Biochemist: The target is phosphoribosylformylglycinamidine synthase subunit PurS, with this sequence: MKAHVYVTLKRTVLDAQGQTVADALRRMNYKGVADVRQGKYFLLTLDATAAADPTAAEAEVNRIAREILVNPVIEEYSFRLEP

The starting design is an 84-residue minibinder: GIEEARRALKALRKKYEGFIERMTSPEIAMYLGEKYMGQFEYLKAMLPRLPESKKEERRMKIKLLRDMGKKFLARAEKVKREQQ

Structure prediction before any mutation:
Amino acid sequence: MKAHVYVTLKRTVLDAQGQTVADALRRMNYKGVADVRQGKYFLLTLDATAAADPTAAEAEVNRIAREILVNPVIEEYSFRLEP
Amino acid sequence: GIEEARRALKALRKKYEGFIERMTSPEIAMYLGEKYMGQFEYLKAMLPRLPESKKEERRMKIKLLRDMGKKFLARAEKVKREQQ
């Protein structure tokens, strides 16, 4: 079982790297992109014991993301489990 | 408002202080400390770009990041010494 964790800055926090990319795309005449935001990706590989109870696995992944992977002062996250 | 933000950050600080006190991995404490310090430096550098009306709340977040980052790093050192 794998957990895909996506972490980005909260919308109220300026993403300077994303803005740089958006500006570059505009200069290169890419017209369909309104905004760019950069994020972090974490791939968690769960062992067979952790994966045995999908509900418990989801709760533990959420706890790891909330406590370790994400800084709730300036970041937000989402995740999905892959069997 | 600003007072609601202050209360929310104070509550968050207390939760993190408890979490830090229970941290037993010097590696995780170092990782979090470096992350928080890096994000502190980032927000501090971006602060001049904010409208004046938004700077006060942002300064509170910057202070929290610095304080927590330093506490995580200090925790990493303490746990490392205790494991020797």

How does it sit on the target?

Structural biologist: Three binder helices gather around the target stretch from E67 to E75. Helix 1 meets target E67, I68, P72 and V73, helix 2 runs from target I68 to E75, and helix 3 closes around target V73. Binder Y42 and R58 also hydrogen-bond to the backbone of a second target segment, T12 to A16. Every structure and outcome here is computed, with no laboratory measurement behind it. Each variant is compared with the baseline, the best design up to that point.

Biochemist: What does L32K in helix 2 do?

Structural biologist: Predicted affinity increases, and this becomes the baseline. The leucine rests against target I68, whereas the lysine hydrogen-bonds to the backbone of target E67 and I68. Carbonyls near the end of a helix often lack partners, which probably suits an amine on a long side chain. Binder Y36 also gains a hydrogen bond to target N71, while binder F19 leaves target I68.

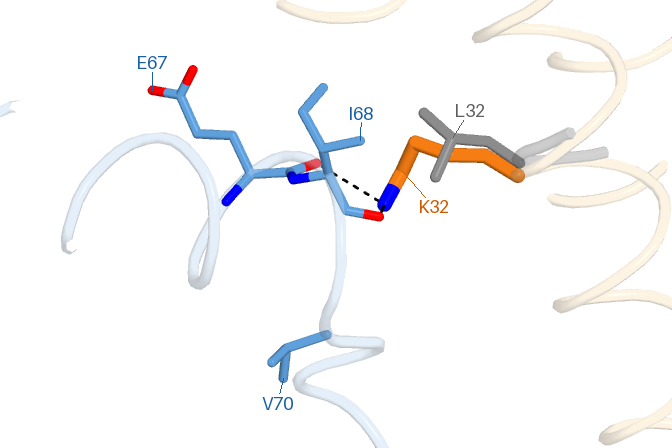
L32K beside target E67, I68 and V70, with the old side chain gray, the new one orange and target residues blue. Each close-up shows one of several predicted models, with close polar atoms joined by dashes; some don't hold up in repeat predictions, and the text doesn't count them.

Biochemist: What about F19H, K35Y, Q39A and L65N together?

Structural biologist: Predicted affinity falls sharply. The variant has no reliable placement, so only the old contacts are known. Binder K35 forms a salt bridge with target E75, binder Q39 hydrogen-bonds to target N71 and E75, and binder F19 and L65 touch target E67 and V73, respectively. With all three helices altered, no single change can be blamed.

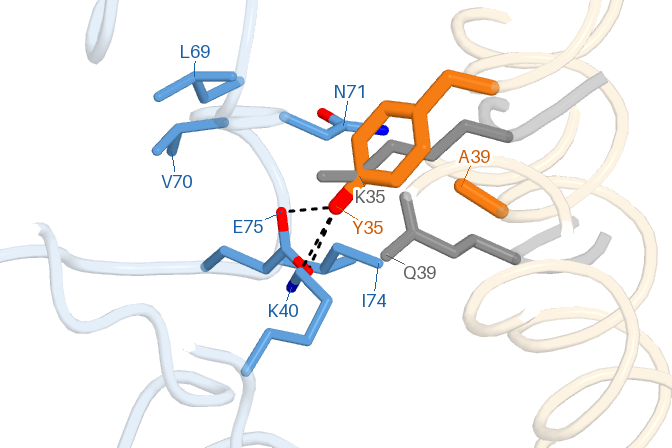
K35Y and Q39A near target K40, N71, I74 and E75.

Biochemist: And I28K with R49E, both in helix 2?

Structural biologist: That variant scores far below the baseline, and its binding position is uncertain. Binder I28 normally lies against target I68, while binder R49 only grazes target L14. Putting a charge against the isoleucine could be costly, though the charge reversal at 49 may also contribute.

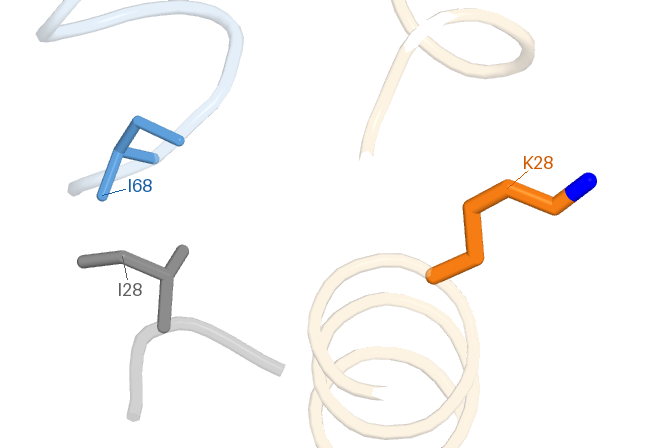
I28K beside target I68, with the variant laid onto the earlier design's pose.

Biochemist: How do K61R and L65K in helix 3 fare?

Structural biologist: Predicted affinity decreases greatly, and no dependable complex emerges. Both original side chains touch target V73. Arginine keeps the charge at 61, but lysine at 65 adds one beside a nonpolar valine. That is the likelier problem, although the pair doesn't isolate it.

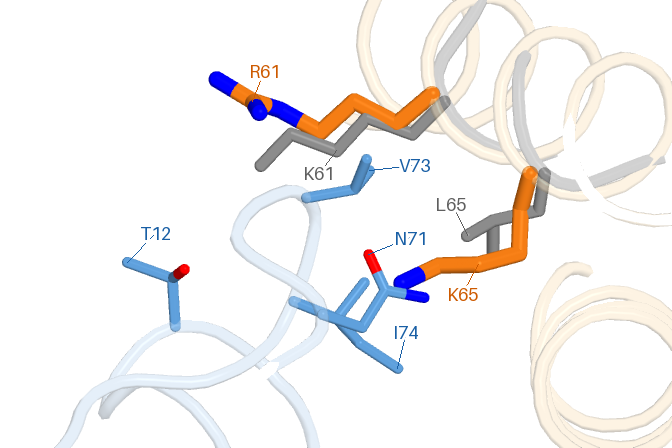
K61R and L65K laid onto the earlier design's pose, near target T12, N71, V73 and I74.

Biochemist: What happens with K32L and Y42F?

Structural biologist: There is a large fall in predicted affinity, with no trustworthy pose. Leucine at 32 cannot make the lysine's backbone hydrogen bonds, and phenylalanine at 42 lacks the hydroxyl that bonds to the backbone of target L14 and A16. Giving up polar anchors on both target segments at once may be too much for this baseline.

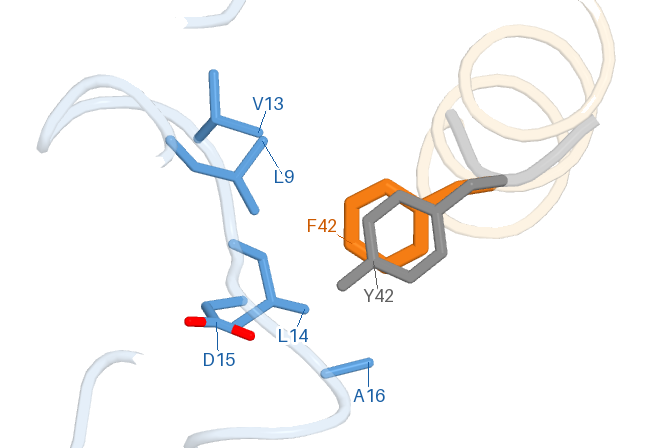
Y42F near target L9 and V13 to A16.

Biochemist: What about Q39D in helix 2, with L50Y in the following loop?

Structural biologist: Predicted affinity rises sharply, and both changes enter the baseline. Binder L50 has no lasting contact, but tyrosine lies against target L14 and hydrogen-bonds to the backbone of target T12 and L14. Its ring and hydroxyl seem well matched to that loop. The aspartate keeps glutamine's hydrogen bond to target N71 and contact with I74, but trades the bond to target E75 for a nearby like charge. The tyrosine looks the more helpful, but neither change appears alone.

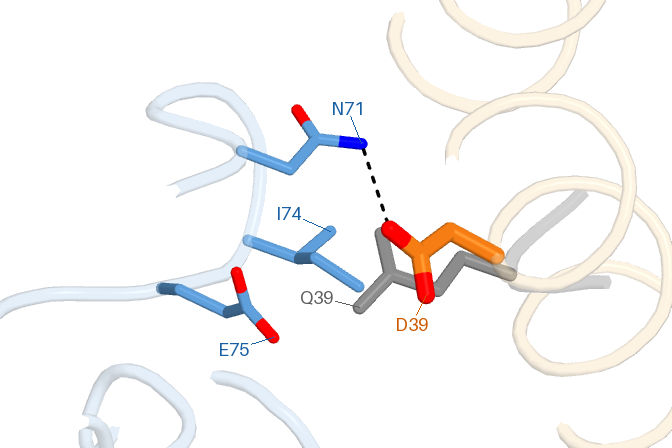
Q39D beside target N71, I74 and E75.

Biochemist: And K35M by itself, in helix 2?

Structural biologist: Predicted affinity is about unchanged, so the baseline keeps lysine. That lysine pairs with target E75 but also sits near the positive target K40. Methionine gives up both the attraction and the repulsion and settles against target L69 and N71, so the effects may cancel.

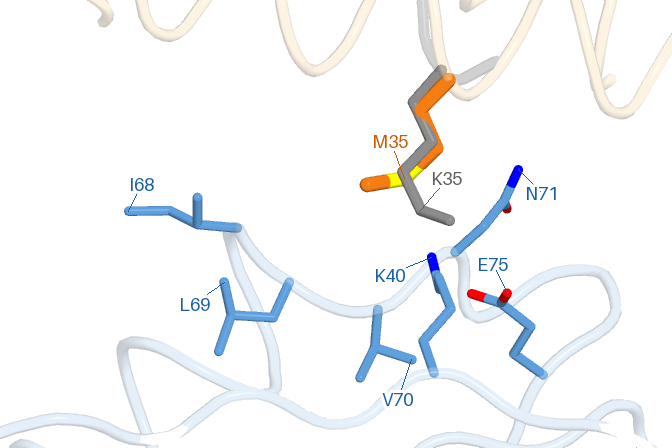
K35M among target K40, L69, N71 and E75.

Biochemist: What comes of D39T, Y42I, M46W and R58M?

Structural biologist: This variant scores below the baseline. Tryptophan extends the contact at 46 from target A16 to L14 and Q19 as well. However, threonine loses the hydrogen bond to target N71, and the changes at 42 and 58 remove bonds to the backbone of target T12, L14 and A16. The added surface may not compensate for these combined losses, or the bulky ring may itself fit poorly.

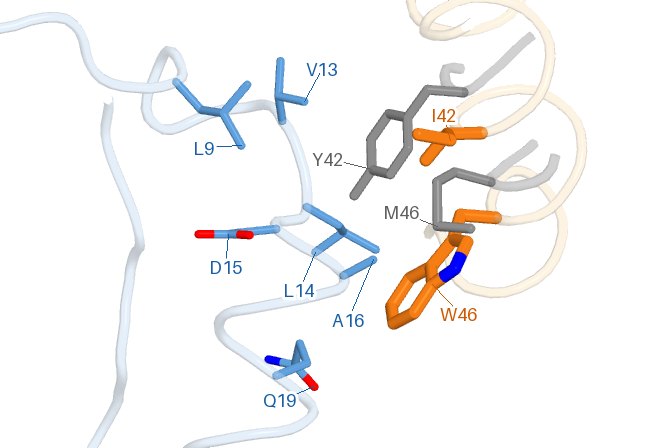
M46W and Y42I near target L14, A16 and Q19.

Biochemist: How about F19L in helix 1 with Y36F in helix 2?

Structural biologist: Predicted affinity decreases. Phenylalanine at 36 touches target N71 as the tyrosine does, but the smaller leucine at 19 hardly reaches target E67. Binder L12 also loses target P72, and binder Y16 its bond to the backbone of target R66, suggesting that helix 1 sits less snugly in this variant.

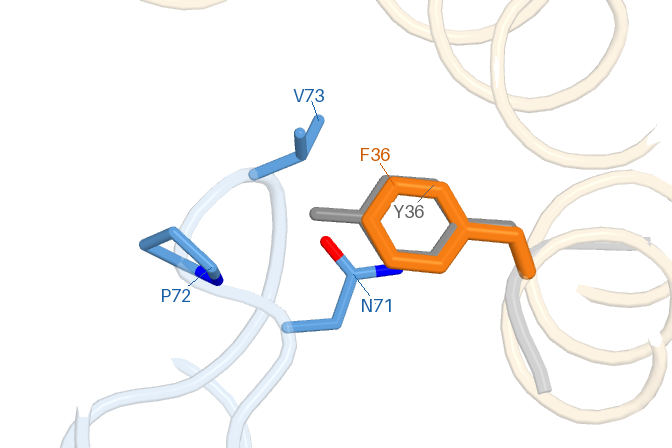
Y36F beside target N71, P72 and V73.

Biochemist: What do D39F and K61H do together?

Structural biologist: Predicted affinity falls. Histidine retains the lysine's contact with target V73. Phenylalanine spreads across target L9, N71, I74 and E75, but cannot hydrogen-bond to N71. Broader contact may be a poor substitute for that bond.

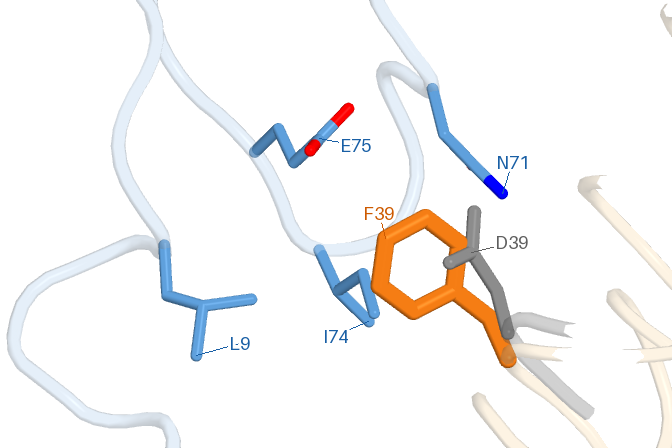
D39F among target L9, N71, I74 and E75.

Biochemist: And D39F alone?

Structural biologist: It scores far below the baseline and cannot be placed with confidence. This isolates position 39, where a small polar partner for target N71 appears to suit much better than a bulky ring. The contacts don't explain why adding K61H softens the loss.

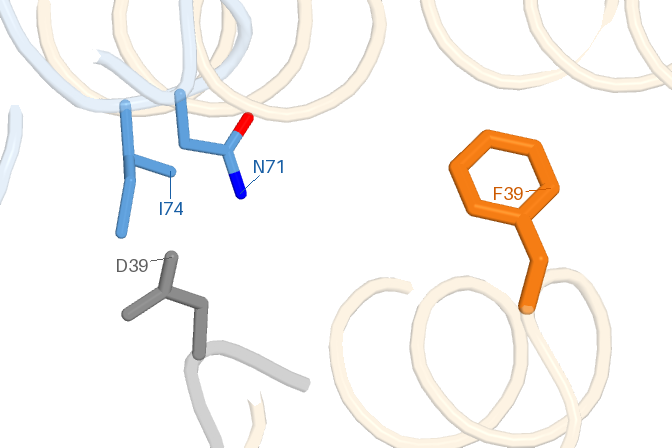
D39F laid onto the earlier design's pose, beside target N71 and I74.

Biochemist: What does L65F do in helix 3?

Structural biologist: Predicted affinity decreases. The ring reaches target N71 and I74 in addition to the leucine's partner, V73. Meanwhile binder L12, Y16 and F19 lose contacts with target P72, R66 and E67, respectively. Extra bulk on helix 3 plausibly nudges helix 1 away.

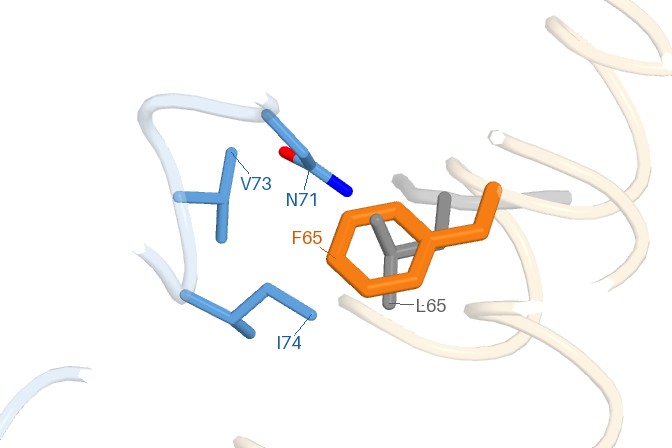
L65F beside target N71, V73 and I74.

Biochemist: What about L12A, F19L, D39L and R58K?

Structural biologist: Together they bring a steep fall in predicted affinity. Alanine at 12 no longer reaches target P72 and V73, leucine at 39 touches target N71 without hydrogen bonding, and lysine at 58 loses the bond to the target T12 backbone. Leucine at 19 still meets target E67. The result fits a preference for polarity at 39, but the lost nonpolar cover could matter as much.

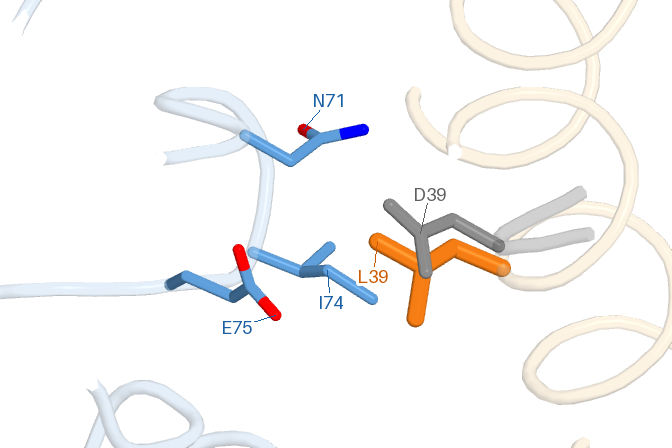
D39L beside target N71, I74 and E75.

Biochemist: How does Y31I with Y50V compare?

Structural biologist: It scores far below the baseline. Neither smaller side chain keeps a steady contact, so position 31 releases target I68 and position 50 releases target T12 and L14. Binder M46 also loses target A16. The tyrosines' reach seems useful, though their contributions can't be separated.

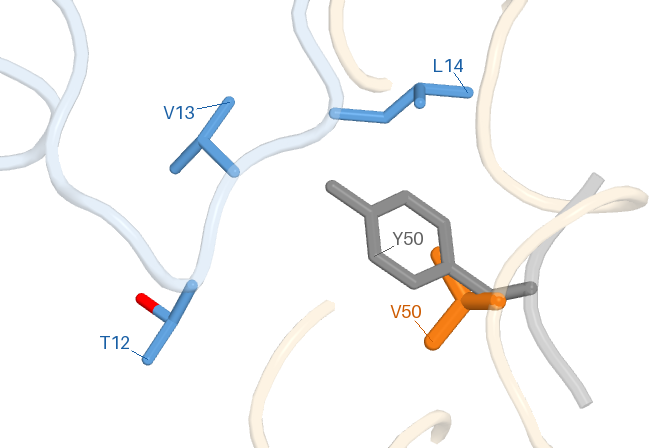
Y50V near target T12, V13 and L14.

Biochemist: And the combination of F19L, K35M, Y36F and R58I?

Structural biologist: Predicted affinity increases, and all four join the baseline. Positions 19 and 36 keep touching target E67 and N71, respectively. Methionine meets target L69 and N71 in place of lysine's mixed charge interactions, and binder K32 regains a bond to the target I68 backbone. Binder positions 58 and 50 both lose their bonds to target T12, so the contacts don't readily explain the gain. Earlier, F19L with Y36F scores lower and K35M is neutral, so either R58I or the combination could be responsible.

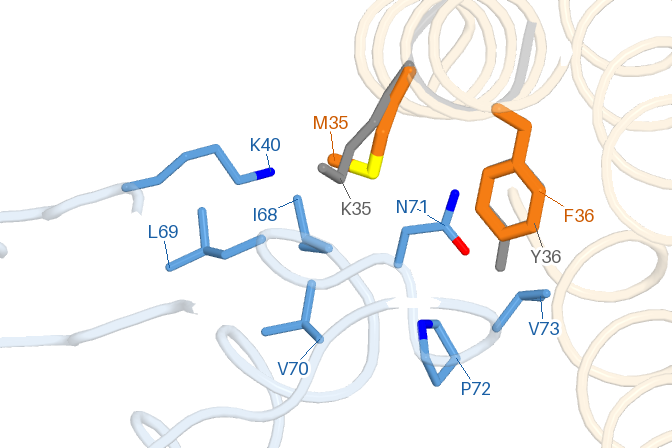
K35M and Y36F near target K40, L69, N71 and P72.

Biochemist: What happens with Y16L in helix 1 and Y42R in helix 2?

Structural biologist: The variant scores above the baseline and replaces it. Leucine keeps the contact with target P72 but drops the bond to the target R66 backbone. Arginine has no stable target partner, so the bonds from 42 to target L14 and A16 go too, perhaps tolerably now that binder Y50 holds that segment. A new salt bridge between binder R22 and target E67 may help, but neither change can be credited separately.

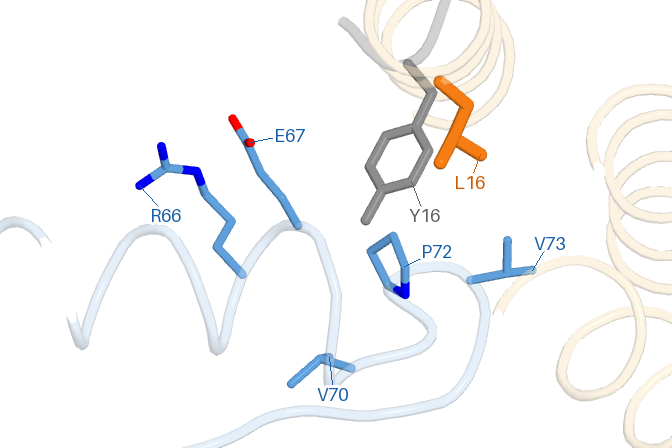
Y16L near target R66, E67 and P72.

Biochemist: What about I28M and L43K in helix 2?

Structural biologist: Predicted affinity falls. Methionine preserves the contact with target I68. Binder L43 only brushes target V13 and I74, whereas lysine presses against both and hydrogen-bonds to the target L14 backbone. Partly burying a charge among nonpolar groups may cost more than that bond returns, though I28M could share the blame.

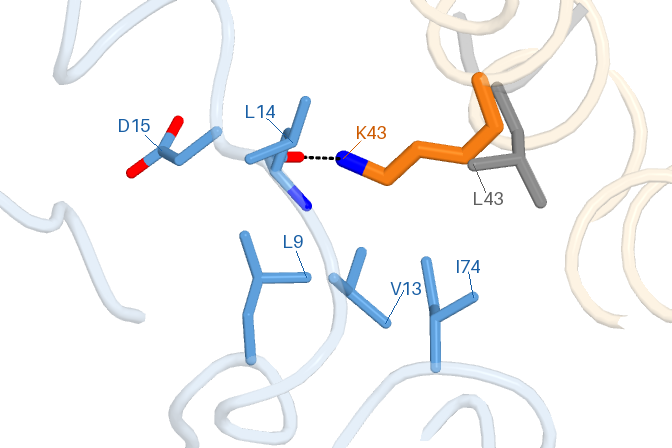
L43K among target V13, L14 and I74.

Biochemist: And M35L with M46R, on the same helix?

Structural biologist: That pair scores below the baseline. Leucine at 35 loses target N71, and arginine at 46 keeps target A16 but loses L14. Methionine's flexible, unbranched chain may follow these surfaces better. A new bond from binder K61 to the target V73 backbone apparently doesn't make up the difference.

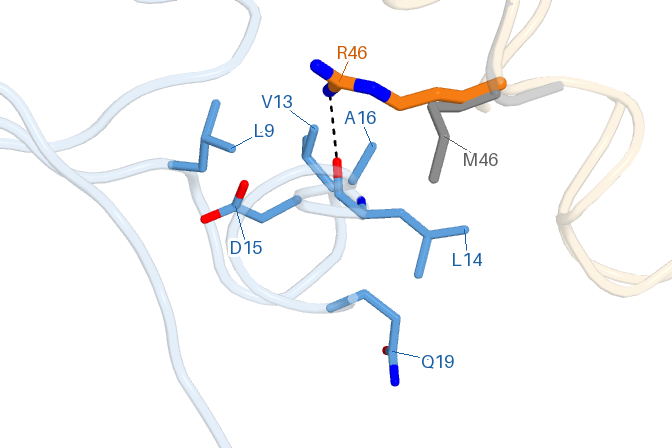
M46R near target L14, A16 and Q19.

Biochemist: How do M46W and L65F fare together?

Structural biologist: Predicted affinity decreases. Tryptophan adds target L9 and D15 to methionine's contacts, and phenylalanine adds target N71 and I74 to leucine's, but binder L64 comes away from target V73. As with L65F alone, added bulk seems to displace another contact. The tryptophan's own effect remains unclear.

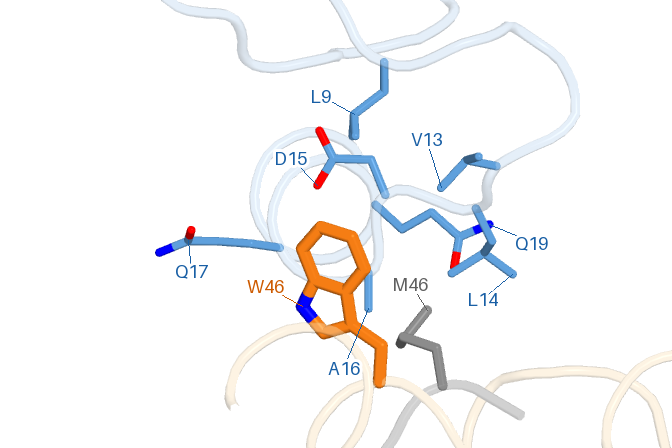
M46W near target L9, L14, D15 and A16.

Biochemist: Which design comes out best overall?

Structural biologist: The one carrying Y16L, F19L, L32K, K35M, Y36F, Q39D, Y42R, L50Y and R58I. It scores far above the start, and its interface is predicted with confidence: GIEEARRALKALRKKLEGLIERMTSPEIAMYKGEMFMGDFERLKAMLPRYPESKKEEIRMKIKLLRDMGKKFLARAEKVKREQQ

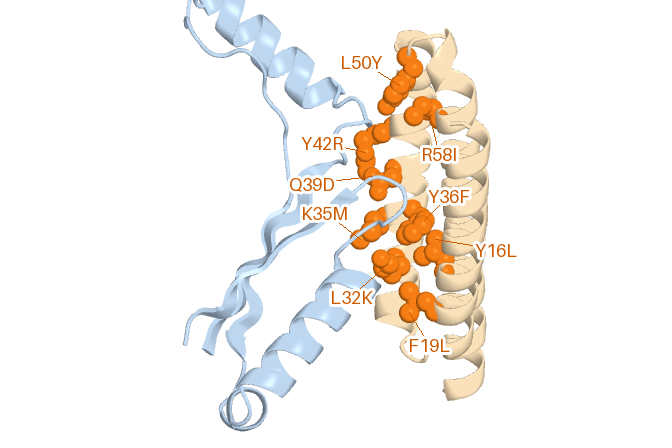
The whole final complex, with the target pale blue, the binder pale orange and side chains that differ from the start as orange spheres.

Biochemist: So what does this target want from a binder?

Structural biologist: The predictions favor moderately sized nonpolar cover over target P72 and V73, from binder leucines 12, 16, 64 and 65 and the chain of K61. Around target I68 they favor binder I28 and Y31, plus a lysine at 32 that bonds to the target backbone. Target N71 is best met by a small hydrogen-bonding side chain at 39, flanked by binder M35 and F36. Binder Y50 and M46 hold the segment around target L14, while binder L19 and R22 meet target E67.

They most clearly disfavor phenylalanine at 39 or 65. Variants with several changes also argue, less directly, against new charges at 28, 43, 46 or 65, and against shrinking 12, 31 or 50. A side chain that touches more of this target often scores lower when it costs a hydrogen bond to target N71 or loosens contacts elsewhere.